Side-chain swaps in a minibinder against an N-acetyltransferase domain-containing protein

The starting design is a 63-residue minibinder that lays two helices against an N-acetyltransferase domain-containing protein.

Target sequence: MMGVNKRVFHTDRLQFRKYTMDDLPFYASLWGDEKVMRYIGNGTLKTFMQCKKSLEERVLSNYKNGLGLFVMIEKETGIRIGHAGLVKQKVDGKEEIEIGYWLLPKYWGKGYAKEAAAAFRDYGFQALQMNKLISLINPNHPASIFVARKTGLSYEKTTSFHEMDVLVYSIKRVG

Starting binder sequence: MASAEERELREQFRELIRFWERYVRQFEEERRSGDNFDEEEFREFLEFTDRKFEKLARRLRRR

Structure prediction before any mutation:
């Protein structure tokens, strides 16, 4: 089996690779985009040190467990278009694993979010043996609901997360 | 005609310029307000961006 561990993930149109600190400007550009951040808070990236610590602590430090965010690259062009992965979250006092995906706005509406979400769902269940995966969705963002449903997630509950109302969609591993 | 690699390098330059502008603005505001400005963090930021600009410039010169 080629590329099983430490591999760059790939799908039909996407390639995923680990972040390094060299990617910090790209990381900042994605989380600094007003359209990307419209429905979430971004107070942790207002300063250079917050941005650097966010990448180090929320992403790079989690790779040892197969978690974290991976740079999403469009295969045909080689362009970095977003990131996706499995992210630890604490929701209503419980540890959860979120399928996270974010794209620069110019790449929205092309099915990339669905493609990335499905890839990391399968990775989480098959490679990491996770029992449950979630998505945290702003109720005012119907495209995210669509992607969750297409990825096999279903509505679980509505709750407060970081002082915002979010929909929790989830999927459990069969068996 | 610009190659795919040349377009990618140009995009990386724009990305780095926006990154630099964003955080220079942050440091300037901290200095102006007299709150939270950390000279060592500013030096680290400048060193990081200088290295990135140099690396991208070297790649462009090879073309």
């Amino acid at each position: 089996m080629m590329g099983v561990n430490k591999r760059v993930f790939h799908t039909d149109r996407l390639q995923f690779r680990k972040y390094t600190m060299d990617d910090l400007p790209f990381y900042a550009s994605l989380w600094g985009d007003e359209k990307v951040m419209r429905y979430i808070g971004n107070g942790t990236l207002k300063t250079f040190m917050q941005c650097k610590k966010s990448l180090e602590e929320r992403v790079l430090s989690n790779y040892k467990n197969g978690l974290g965010l991976f740079v999403m690259i469009e295969k045909e062009t080689g362009i970095r278009i977003g990131h996706a992965g499995l992210v630890k979250q604490k929701v209503d006092g419980k540890e959860e694993i979120e399928i996270g995906y974010w794209l620069l706005p110019k790449y929205w509406g092309k099915g990339y979010a669905k493609e990335a979400a499905a890839a990391f769902r399968d990775y989480g269940f098959q490679a990491l043996q996770m029992n449950k995966l979630i998505s945290l969705i702003n109720p005012n963002h119907p495209a995210s609901i669509f992607v969750a449903r297409k990825t096999g997630l279903s509505y679980e509950k509505t709750t407060s997360f970081h002082e915002m109302d979010v929909l929790v969609y989830s999927i459990k591993r069969v068996g | 005609m610009a190659s795919a690699e040349e377009r990618e390098l140009r995009e990386q330059f724009r990305e780095l310029i926006r990154f630099w502008e964003r955080y220079v603005r942050q440091f300037e505001e901290e200095r102006r307000s007299g709150d939270n400005f950390d000279e060592e963090e500013f030096r680290e930021f400048l060193e990081f961006t200088d290295r990135k600009f140099e690396k991208l410039a070297r790649r462009l010169r090879r073309r």

The binder's Phe19, Tyr23, Phe27 and Phe45 gather around the target's Phe48, while its Phe19 and its own Phe48 cover the target's Leu24 and Pro25. At the edges, binder Glu15 forms a salt bridge with target Arg80, binder Glu44 with target Lys52, and binder Lys52 and Lys55 with target Asp22. All structures and binding changes here come from computer prediction, not from the lab. Each variant is built on the incumbent, the best design so far, and every swap is in the binder.

The first variant changes glutamate 8 to methionine, tyrosine 23 to leucine and glutamate 41 to arginine. Glu8 grazes the target's loop around Ile79, Tyr23 lies against target Thr47 and Phe48 and hydrogen-bonds to the Leu45 backbone, and Glu41 meets target Met49. Versus the starting design, this variant is predicted to be a far weaker binder. The model cannot place it reliably, so there are no new contacts to read. Losing a central aromatic ring is one plausible cause.

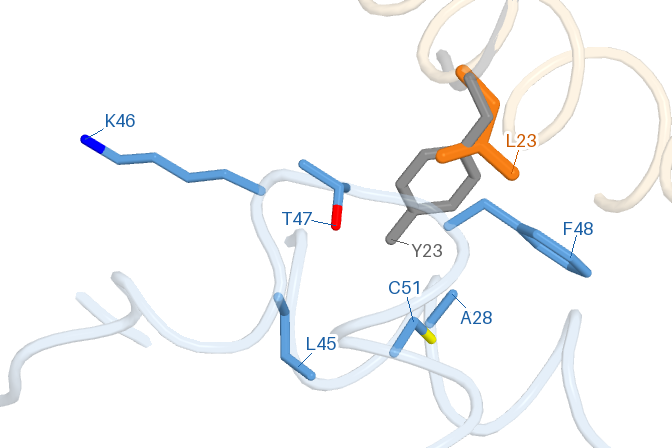
Tyrosine 23 to leucine, overlaid on the earlier pose near target Leu45, Thr47 and Phe48, with the old side chain gray, the new one orange and target residues blue. Throughout, dashed lines are the polar contacts of just the one model drawn; the text goes by what most predictions agree on, which may be fewer bonds.

The next variant takes glutamate 15 to aspartate, phenylalanine 19 to tyrosine and tyrosine 23 to histidine. Besides pairing with target Arg80, Glu15 touches Pro25 and Phe26, while Phe19 and Tyr23 flank the target's Phe48. The model estimates that these swaps greatly diminish binding. Again no dependable pose emerges. The changes at 19 and 23 both make a hydrophobic cluster more polar, which may be costly.

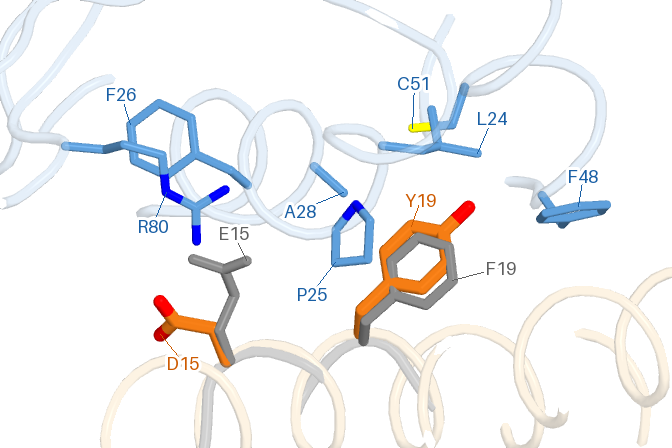
Phenylalanine 19 to tyrosine and glutamate 15 to aspartate, overlaid on the earlier pose near target Pro25, Phe48 and Arg80.

Another variant pairs glutamate 11 to glutamine with tyrosine 23 to phenylalanine. Glu11 has no steady partner, and Tyr23 has its hydrogen bond to target Leu45. Per the model, the pair probably boosts affinity, and it becomes the incumbent. Gln11 rests against target Ile79 and Arg80, hydrogen-bonding to the arginine and its backbone. Phe23 gives up the Leu45 bond but keeps target Thr47 and Phe48 and adds Ala28. An amide can both donate and accept hydrogen bonds, and a bare ring suits a nonpolar site, so either swap could be responsible.

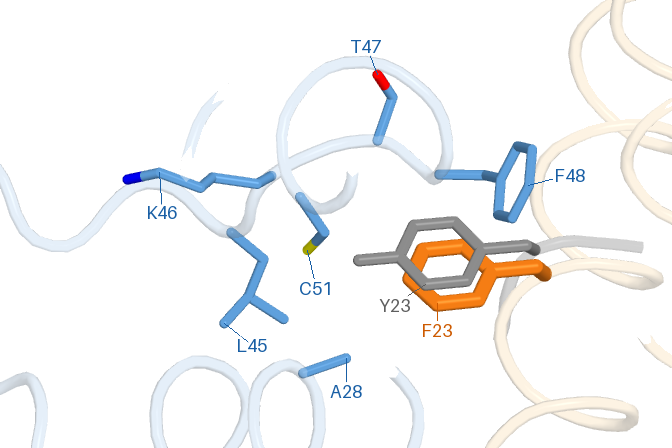
Tyrosine 23 to phenylalanine beside target Ala28, Thr47 and Phe48.

Arginine 22 to phenylalanine comes with glutamate 30 to arginine. Arg22 hydrogen-bonds to the target backbone at Ala28 and Lys46, and Glu30 only brushes target Thr47. Versus the incumbent, the variant is predicted to bind about equally well, and it is not kept. Phe22 skims target Lys46 and Arg30 stays marginal, so Arg22's hydrogen bonds appear dispensable here.

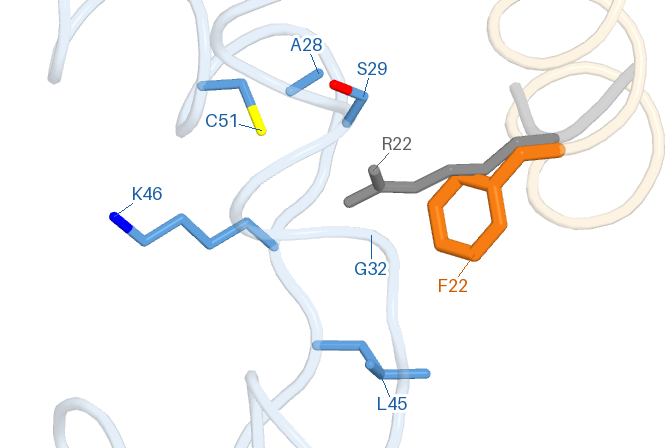
Arginine 22 to phenylalanine near target Ala28 and Lys46.

Next are phenylalanine 23 to tryptophan, at the ring against target Phe48, and lysine 55 to aspartate, at a salt bridge to target Asp22. The model estimates a large loss of binding. Trp23 touches target Lys46, Thr47 and Phe48 but not Ala28, and Asp55 has no steady contact. The larger ring may fit poorly, or the new acid may be repelled by target Asp22.

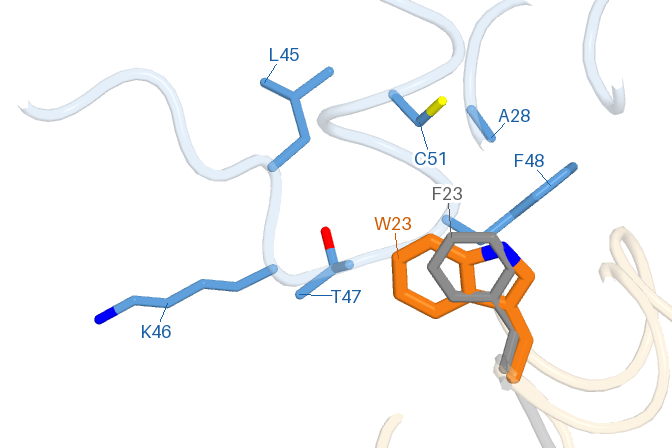
Phenylalanine 23 to tryptophan beside target Lys46, Thr47 and Phe48.

The following variant makes glutamine 11 to asparagine, phenylalanine 27 to asparagine and glutamate 44 to aspartate. The old residues engage the target's Arg80, Phe48 and Lys52, respectively. Per the model, affinity probably falls sharply. Asn11 only grazes target Ile79, Asn27 loses contact, and Asp44 makes no salt bridge. All three side chains are smaller and seem to fall short of their partners.

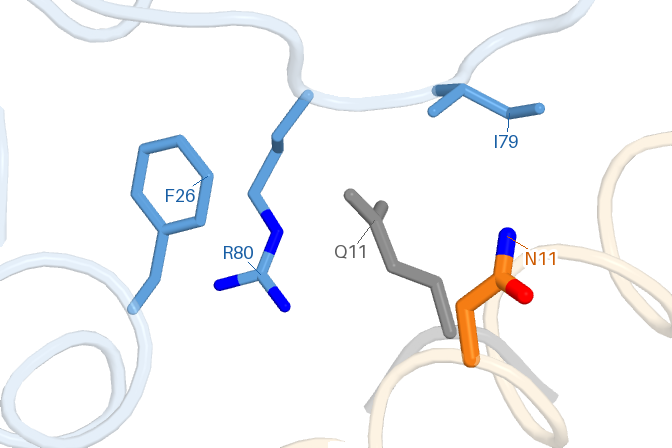
Glutamine 11 to asparagine near target Ile79 and Arg80.

Alanine 4 to proline is tested alone, at a residue that just reaches target Thr77. The variant is predicted to bind about as well as the incumbent, which stays. Pro4 lightly touches target Thr77 and Gly78. Proline is often tolerated in a helix's first turn, which may be why it does no evident harm.

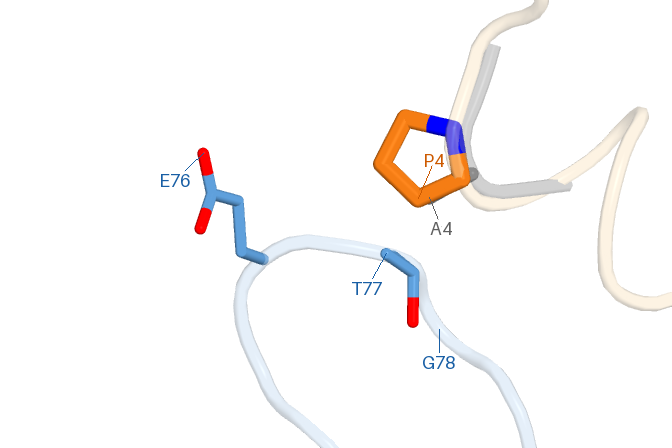
Alanine 4 to proline near target Thr77 and Gly78.

Then come arginine 7 to serine, glutamate 15 to aspartate and lysine 52 to tyrosine. Arg7 hydrogen-bonds to the backbone of target Thr77, Glu15 pairs with target Arg80, and binder Lys52 touches target Asp22 and Pro25. The model estimates that these swaps diminish binding. Ser7 meets target Ile79 instead, Asp15 keeps its salt bridge but trades target Phe26 for Pro25, and Tyr52 keeps both neighbors without the charge pair. These contacts do not single out a cause.

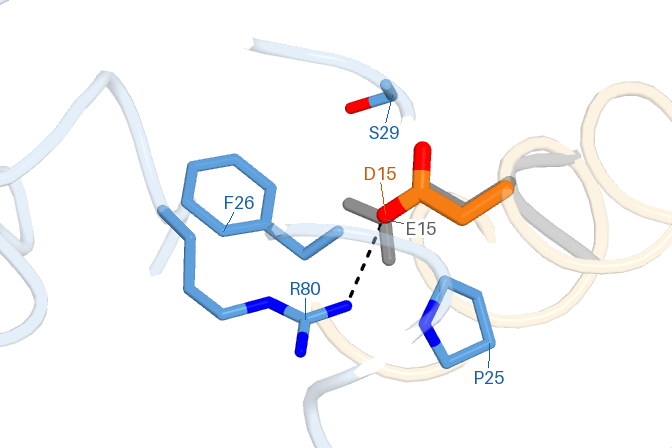
Glutamate 15 to aspartate beside target Pro25, Phe26 and Arg80.

Another variant combines arginine 7 to threonine, glutamate 8 to leucine and phenylalanine 27 to tyrosine. Arg7 holds target Thr77, Glu8 skims the same loop, and Phe27 rests on target Phe48. Per the model, affinity probably changes little, and the incumbent stays. Thr7 loses contact, Leu8 settles on target Gly78 and Ile79, and Tyr27 retains the ring contact. Binder Gln11 also loses its hydrogen bonds, so gains and losses along the loop may cancel.

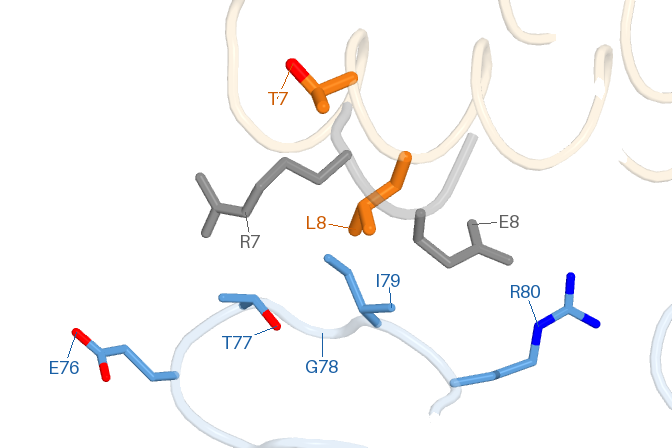
Glutamate 8 to leucine and arginine 7 to threonine along the target loop from Glu76 to Arg80.

Arginine 7 to leucine is then joined by glutamine 12 to arginine, at residues touching target Thr77 and Arg80, respectively. Versus the incumbent, this is predicted to be about an equally good binder, and it is set aside. Leu7 brushes target Ile79, and Arg12 sits close to the like charges of target Arg17 and Arg80. Solvent exposure may soften that repulsion.

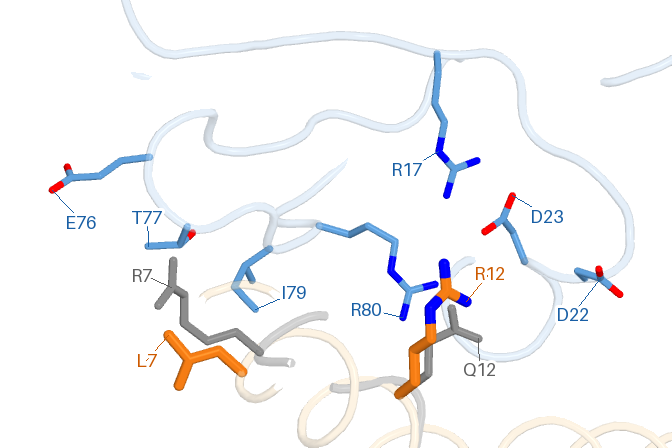
Glutamine 12 to arginine and arginine 7 to leucine near target Arg17, Ile79 and Arg80.

Glutamate 15 to lysine and arginine 22 to alanine alter the partner of target Arg80 and the residue bonded to the backbone of target Ala28 and Lys46. The model estimates that binding is greatly diminished, and it finds no reliable placement. Reversing the charge opposite Arg80 is a likely contributor, though it is not tested alone.

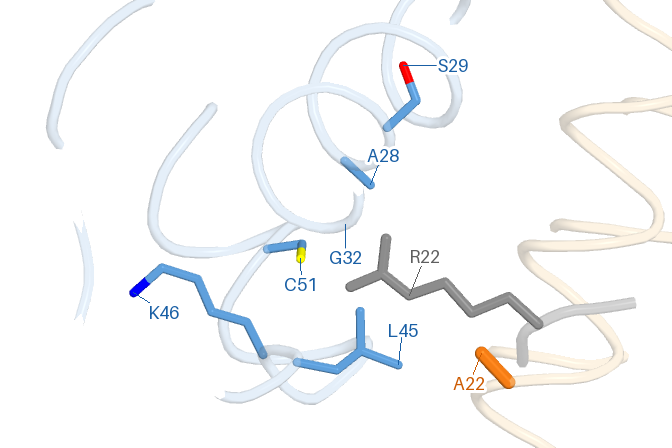
Arginine 22 to alanine near target Ala28 and Lys46.

Lysine 55 to arginine is a single swap at the salt bridge to target Asp22. Per the model, it probably leaves affinity much the same, and the lysine stays. Arg55 forms the same bridge, suggesting that either positive side chain serves.

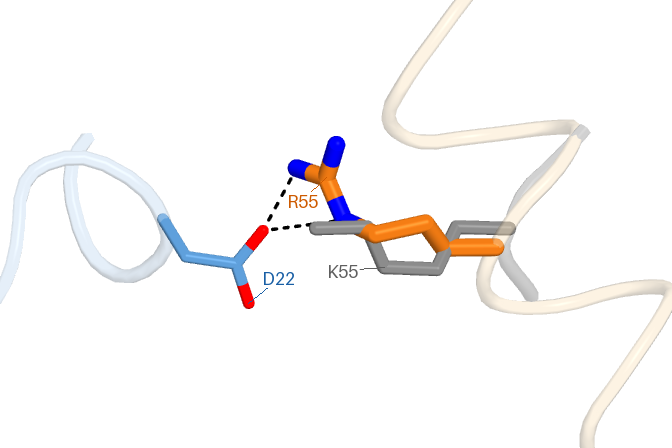
Lysine 55 to arginine beside target Asp22.

The next variant takes leucine 16 to lysine, arginine 22 to phenylalanine and glutamate 41 to aspartate. Leu16 grazes target Pro25, Arg22 bonds to the target backbone, and Glu41 touches target Met49. Versus the incumbent, it is predicted to be a far weaker binder, with no trustworthy pose. Phe22 was tolerated earlier, so suspicion falls on the other swaps, perhaps the charge that Lys16 brings beside the hydrophobic cluster.

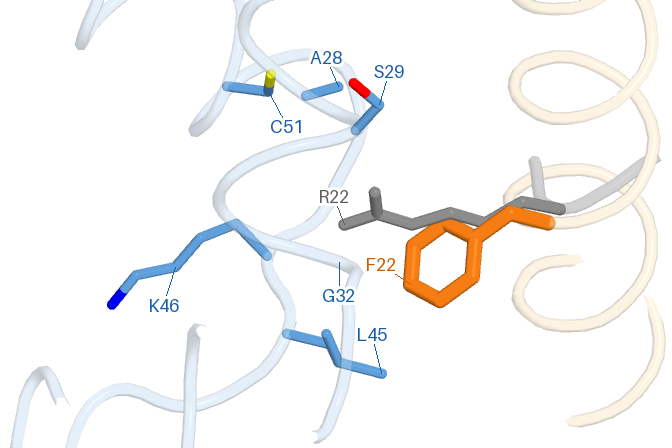
Arginine 22 to phenylalanine near target Ala28, Leu45 and Lys46.

Glutamine 11 to tyrosine comes with phenylalanine 48 to histidine. Gln11 hydrogen-bonds to target Arg80, and the binder's Phe48 covers target Leu24 and Pro25. The model estimates a steep drop in binding. Tyr11 merely brushes target Ile79, and His48 keeps Leu24 but loses Pro25. Both the lost hydrogen bonds and a smaller, more polar ring on a nonpolar patch could contribute.

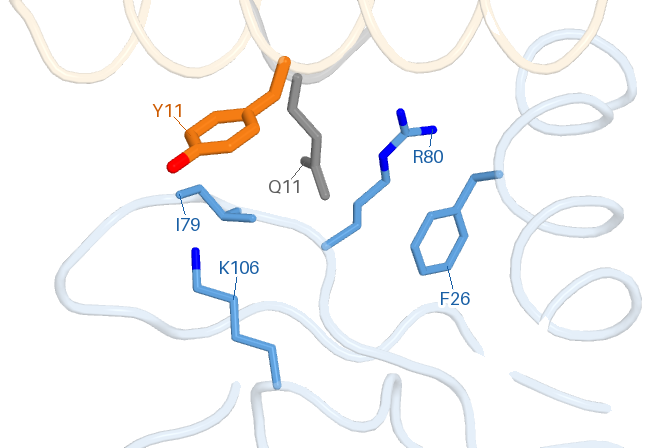
Glutamine 11 to tyrosine near target Ile79 and Arg80.

Lysine 52 to leucine is tried alone, where the binder's lysine lies against target Pro25 and forms a salt bridge with Asp22. Per the model, it probably raises affinity, and it joins the incumbent. Leu52 touches both target residues without the bridge, and the binder's Phe48 now reaches target Met21. A compact, helix-friendly hydrophobic side chain seems worth more here than the charge, perhaps because binder Lys55 already pairs with that aspartate.

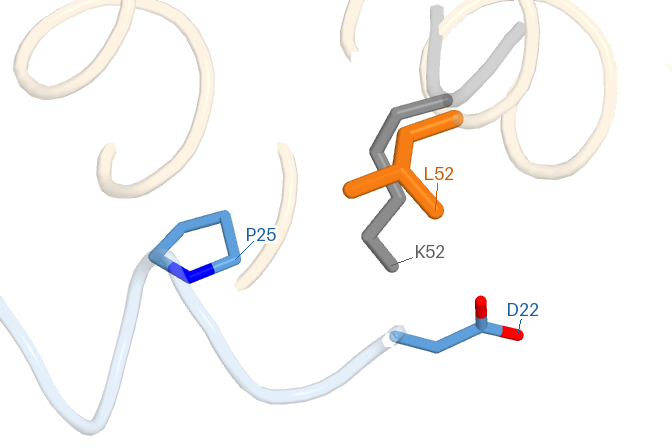
Lysine 52 to leucine beside target Asp22 and Pro25.

The following variant makes glutamine 12 to serine, phenylalanine 48 to tyrosine and aspartate 50 to arginine. Gln12 grazes target Arg80, binder Phe48 touches the target's Met21, Leu24, Pro25 and Phe48, and Asp50 has no steady partner. Versus the incumbent, it is predicted to be the stronger binder, and all three swaps carry forward. Ser12 hydrogen-bonds to target Arg80, which also gains a salt bridge from binder Glu8. Tyr48 keeps most of the ring contacts and hydrogen-bonds to the backbone of target Met21, while Arg50 stays unengaged. The new polar contacts plausibly explain the gain, but no swap is isolated.

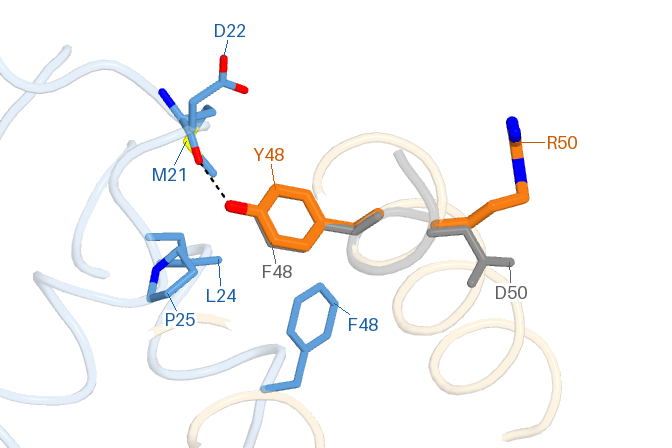
Phenylalanine 48 to tyrosine and aspartate 50 to arginine, with target Met21, Leu24, Pro25 and Phe48.

Next are phenylalanine 23 to alanine, glutamate 44 to leucine and leucine 52 to isoleucine. Phe23 touches target Thr47, Phe48 and Cys51, Glu44 pairs with target Lys52, and Leu52 covers target Asp22 and Pro25. The model estimates that binding is greatly diminished. Ala23 makes no steady contact, Leu44 only skims target Phe48, and Ile52 loses Pro25. Removing the central ring probably leaves a gap, compounded by the lost salt bridge.

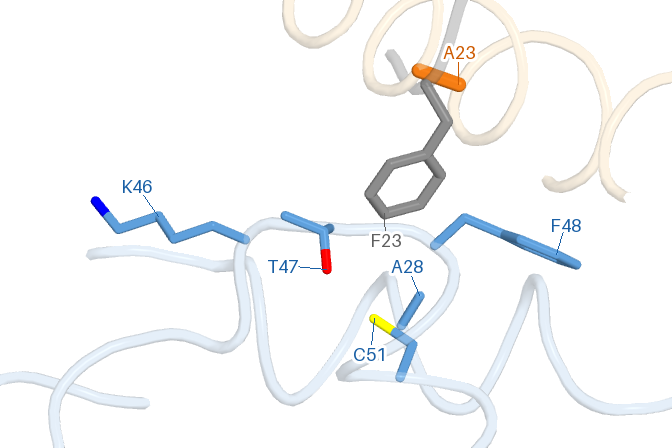
Phenylalanine 23 to alanine near target Thr47, Phe48 and Cys51.

Another variant combines arginine 7 to glutamine, glutamate 8 to tyrosine and phenylalanine 45 to tyrosine. Arg7 bonds to the backbone of target Glu76 and Thr77, Glu8 pairs with target Arg80, and Phe45 rests on target Phe48. Per the model, affinity probably falls. Gln7 touches Thr77 without hydrogen bonds, Tyr8 meets Arg80 with a backbone hydrogen bond in place of the salt bridge, and Tyr45 keeps its contact. Positions 7 and 8 tolerated change earlier, so the cost may lie in their newer bonds or in Tyr45's hydroxyl.

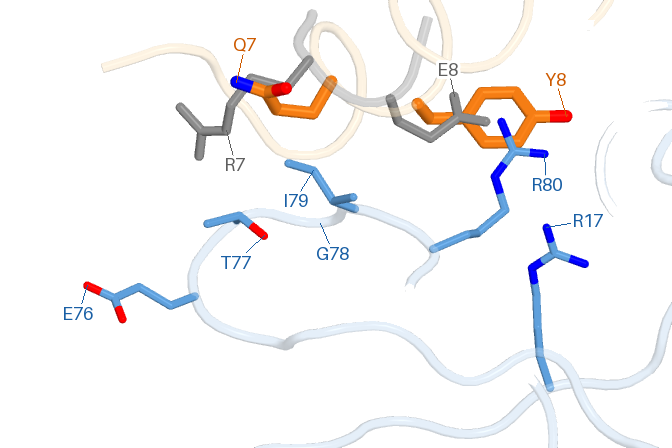
Arginine 7 to glutamine and glutamate 8 to tyrosine near target Glu76, Thr77 and Arg80.

Arginine 22 to alanine is paired with glutamine 26 to phenylalanine. Arg22 bonds to the backbone of target Ala28 and Leu45, and Gln26 to that of target Phe48. Versus the incumbent, this is predicted to be the weaker binder. Ala22 loses contact, Phe26 touches target Thr47 without a hydrogen bond, and binder Phe27 slips off target Phe48. Since phenylalanine was tolerated at 22, the loss may reflect missing bulk there or the missing amide at 26.

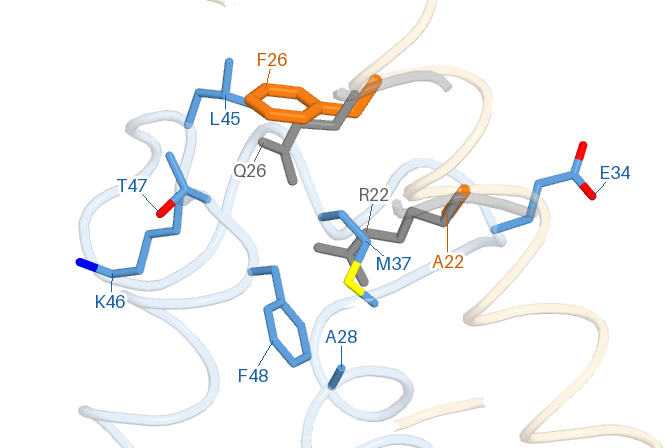
Arginine 22 to alanine and glutamine 26 to phenylalanine near target Ala28, Leu45, Thr47 and Phe48.

The best design overall carries Gln11, Ser12, Phe23, Tyr48, Arg50 and Leu52. It is predicted to bind far better than the start, with a confidently modelled interface.

Final binder sequence: MASAEERELRQSFRELIRFWERFVRQFEEERRSGDNFDEEEFREFLEYTRRLFEKLARRLRRR

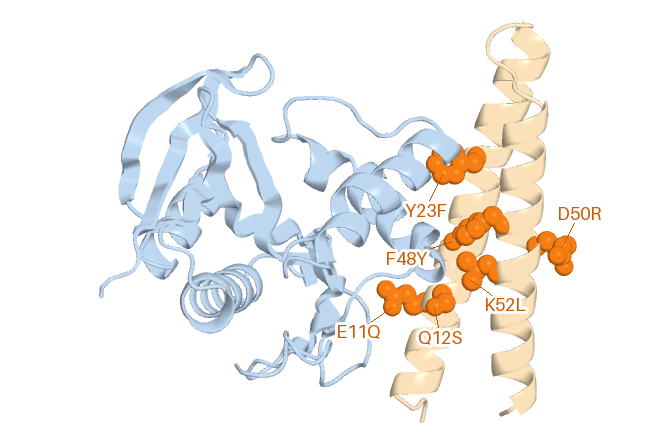
The final complex, with the target pale blue, the binder pale orange and side chains that differ from the start as orange spheres.

The predictions favor an aromatic cluster around the target's Phe48, built from binder Phe19, Phe23, Phe27 and Phe45, with tyrosine apparently tolerated at 27. Over target Leu24 and Pro25, they favor binder Tyr48, which also bonds to the target's Met21 backbone, with Leu52 beside it. That leucine is the only gain traced to a single swap, so the other preferences are less certain.

Around this core, the predictions favor binder Glu8, Gln11, Ser12 and Glu15 facing target Arg80, Glu44 opposite target Lys52, lysine or arginine at 55 opposite target Asp22, and Gln26 against the target backbone. Binder positions 4, 7 and 30 look more permissive. Judging from variants with several swaps, the things to avoid are shrinking the central rings or making them much more polar, tryptophan at 23, shortening the side chains at 11, 15, 22 and 44, adding charge at 16, and reversing it at 15 or 55.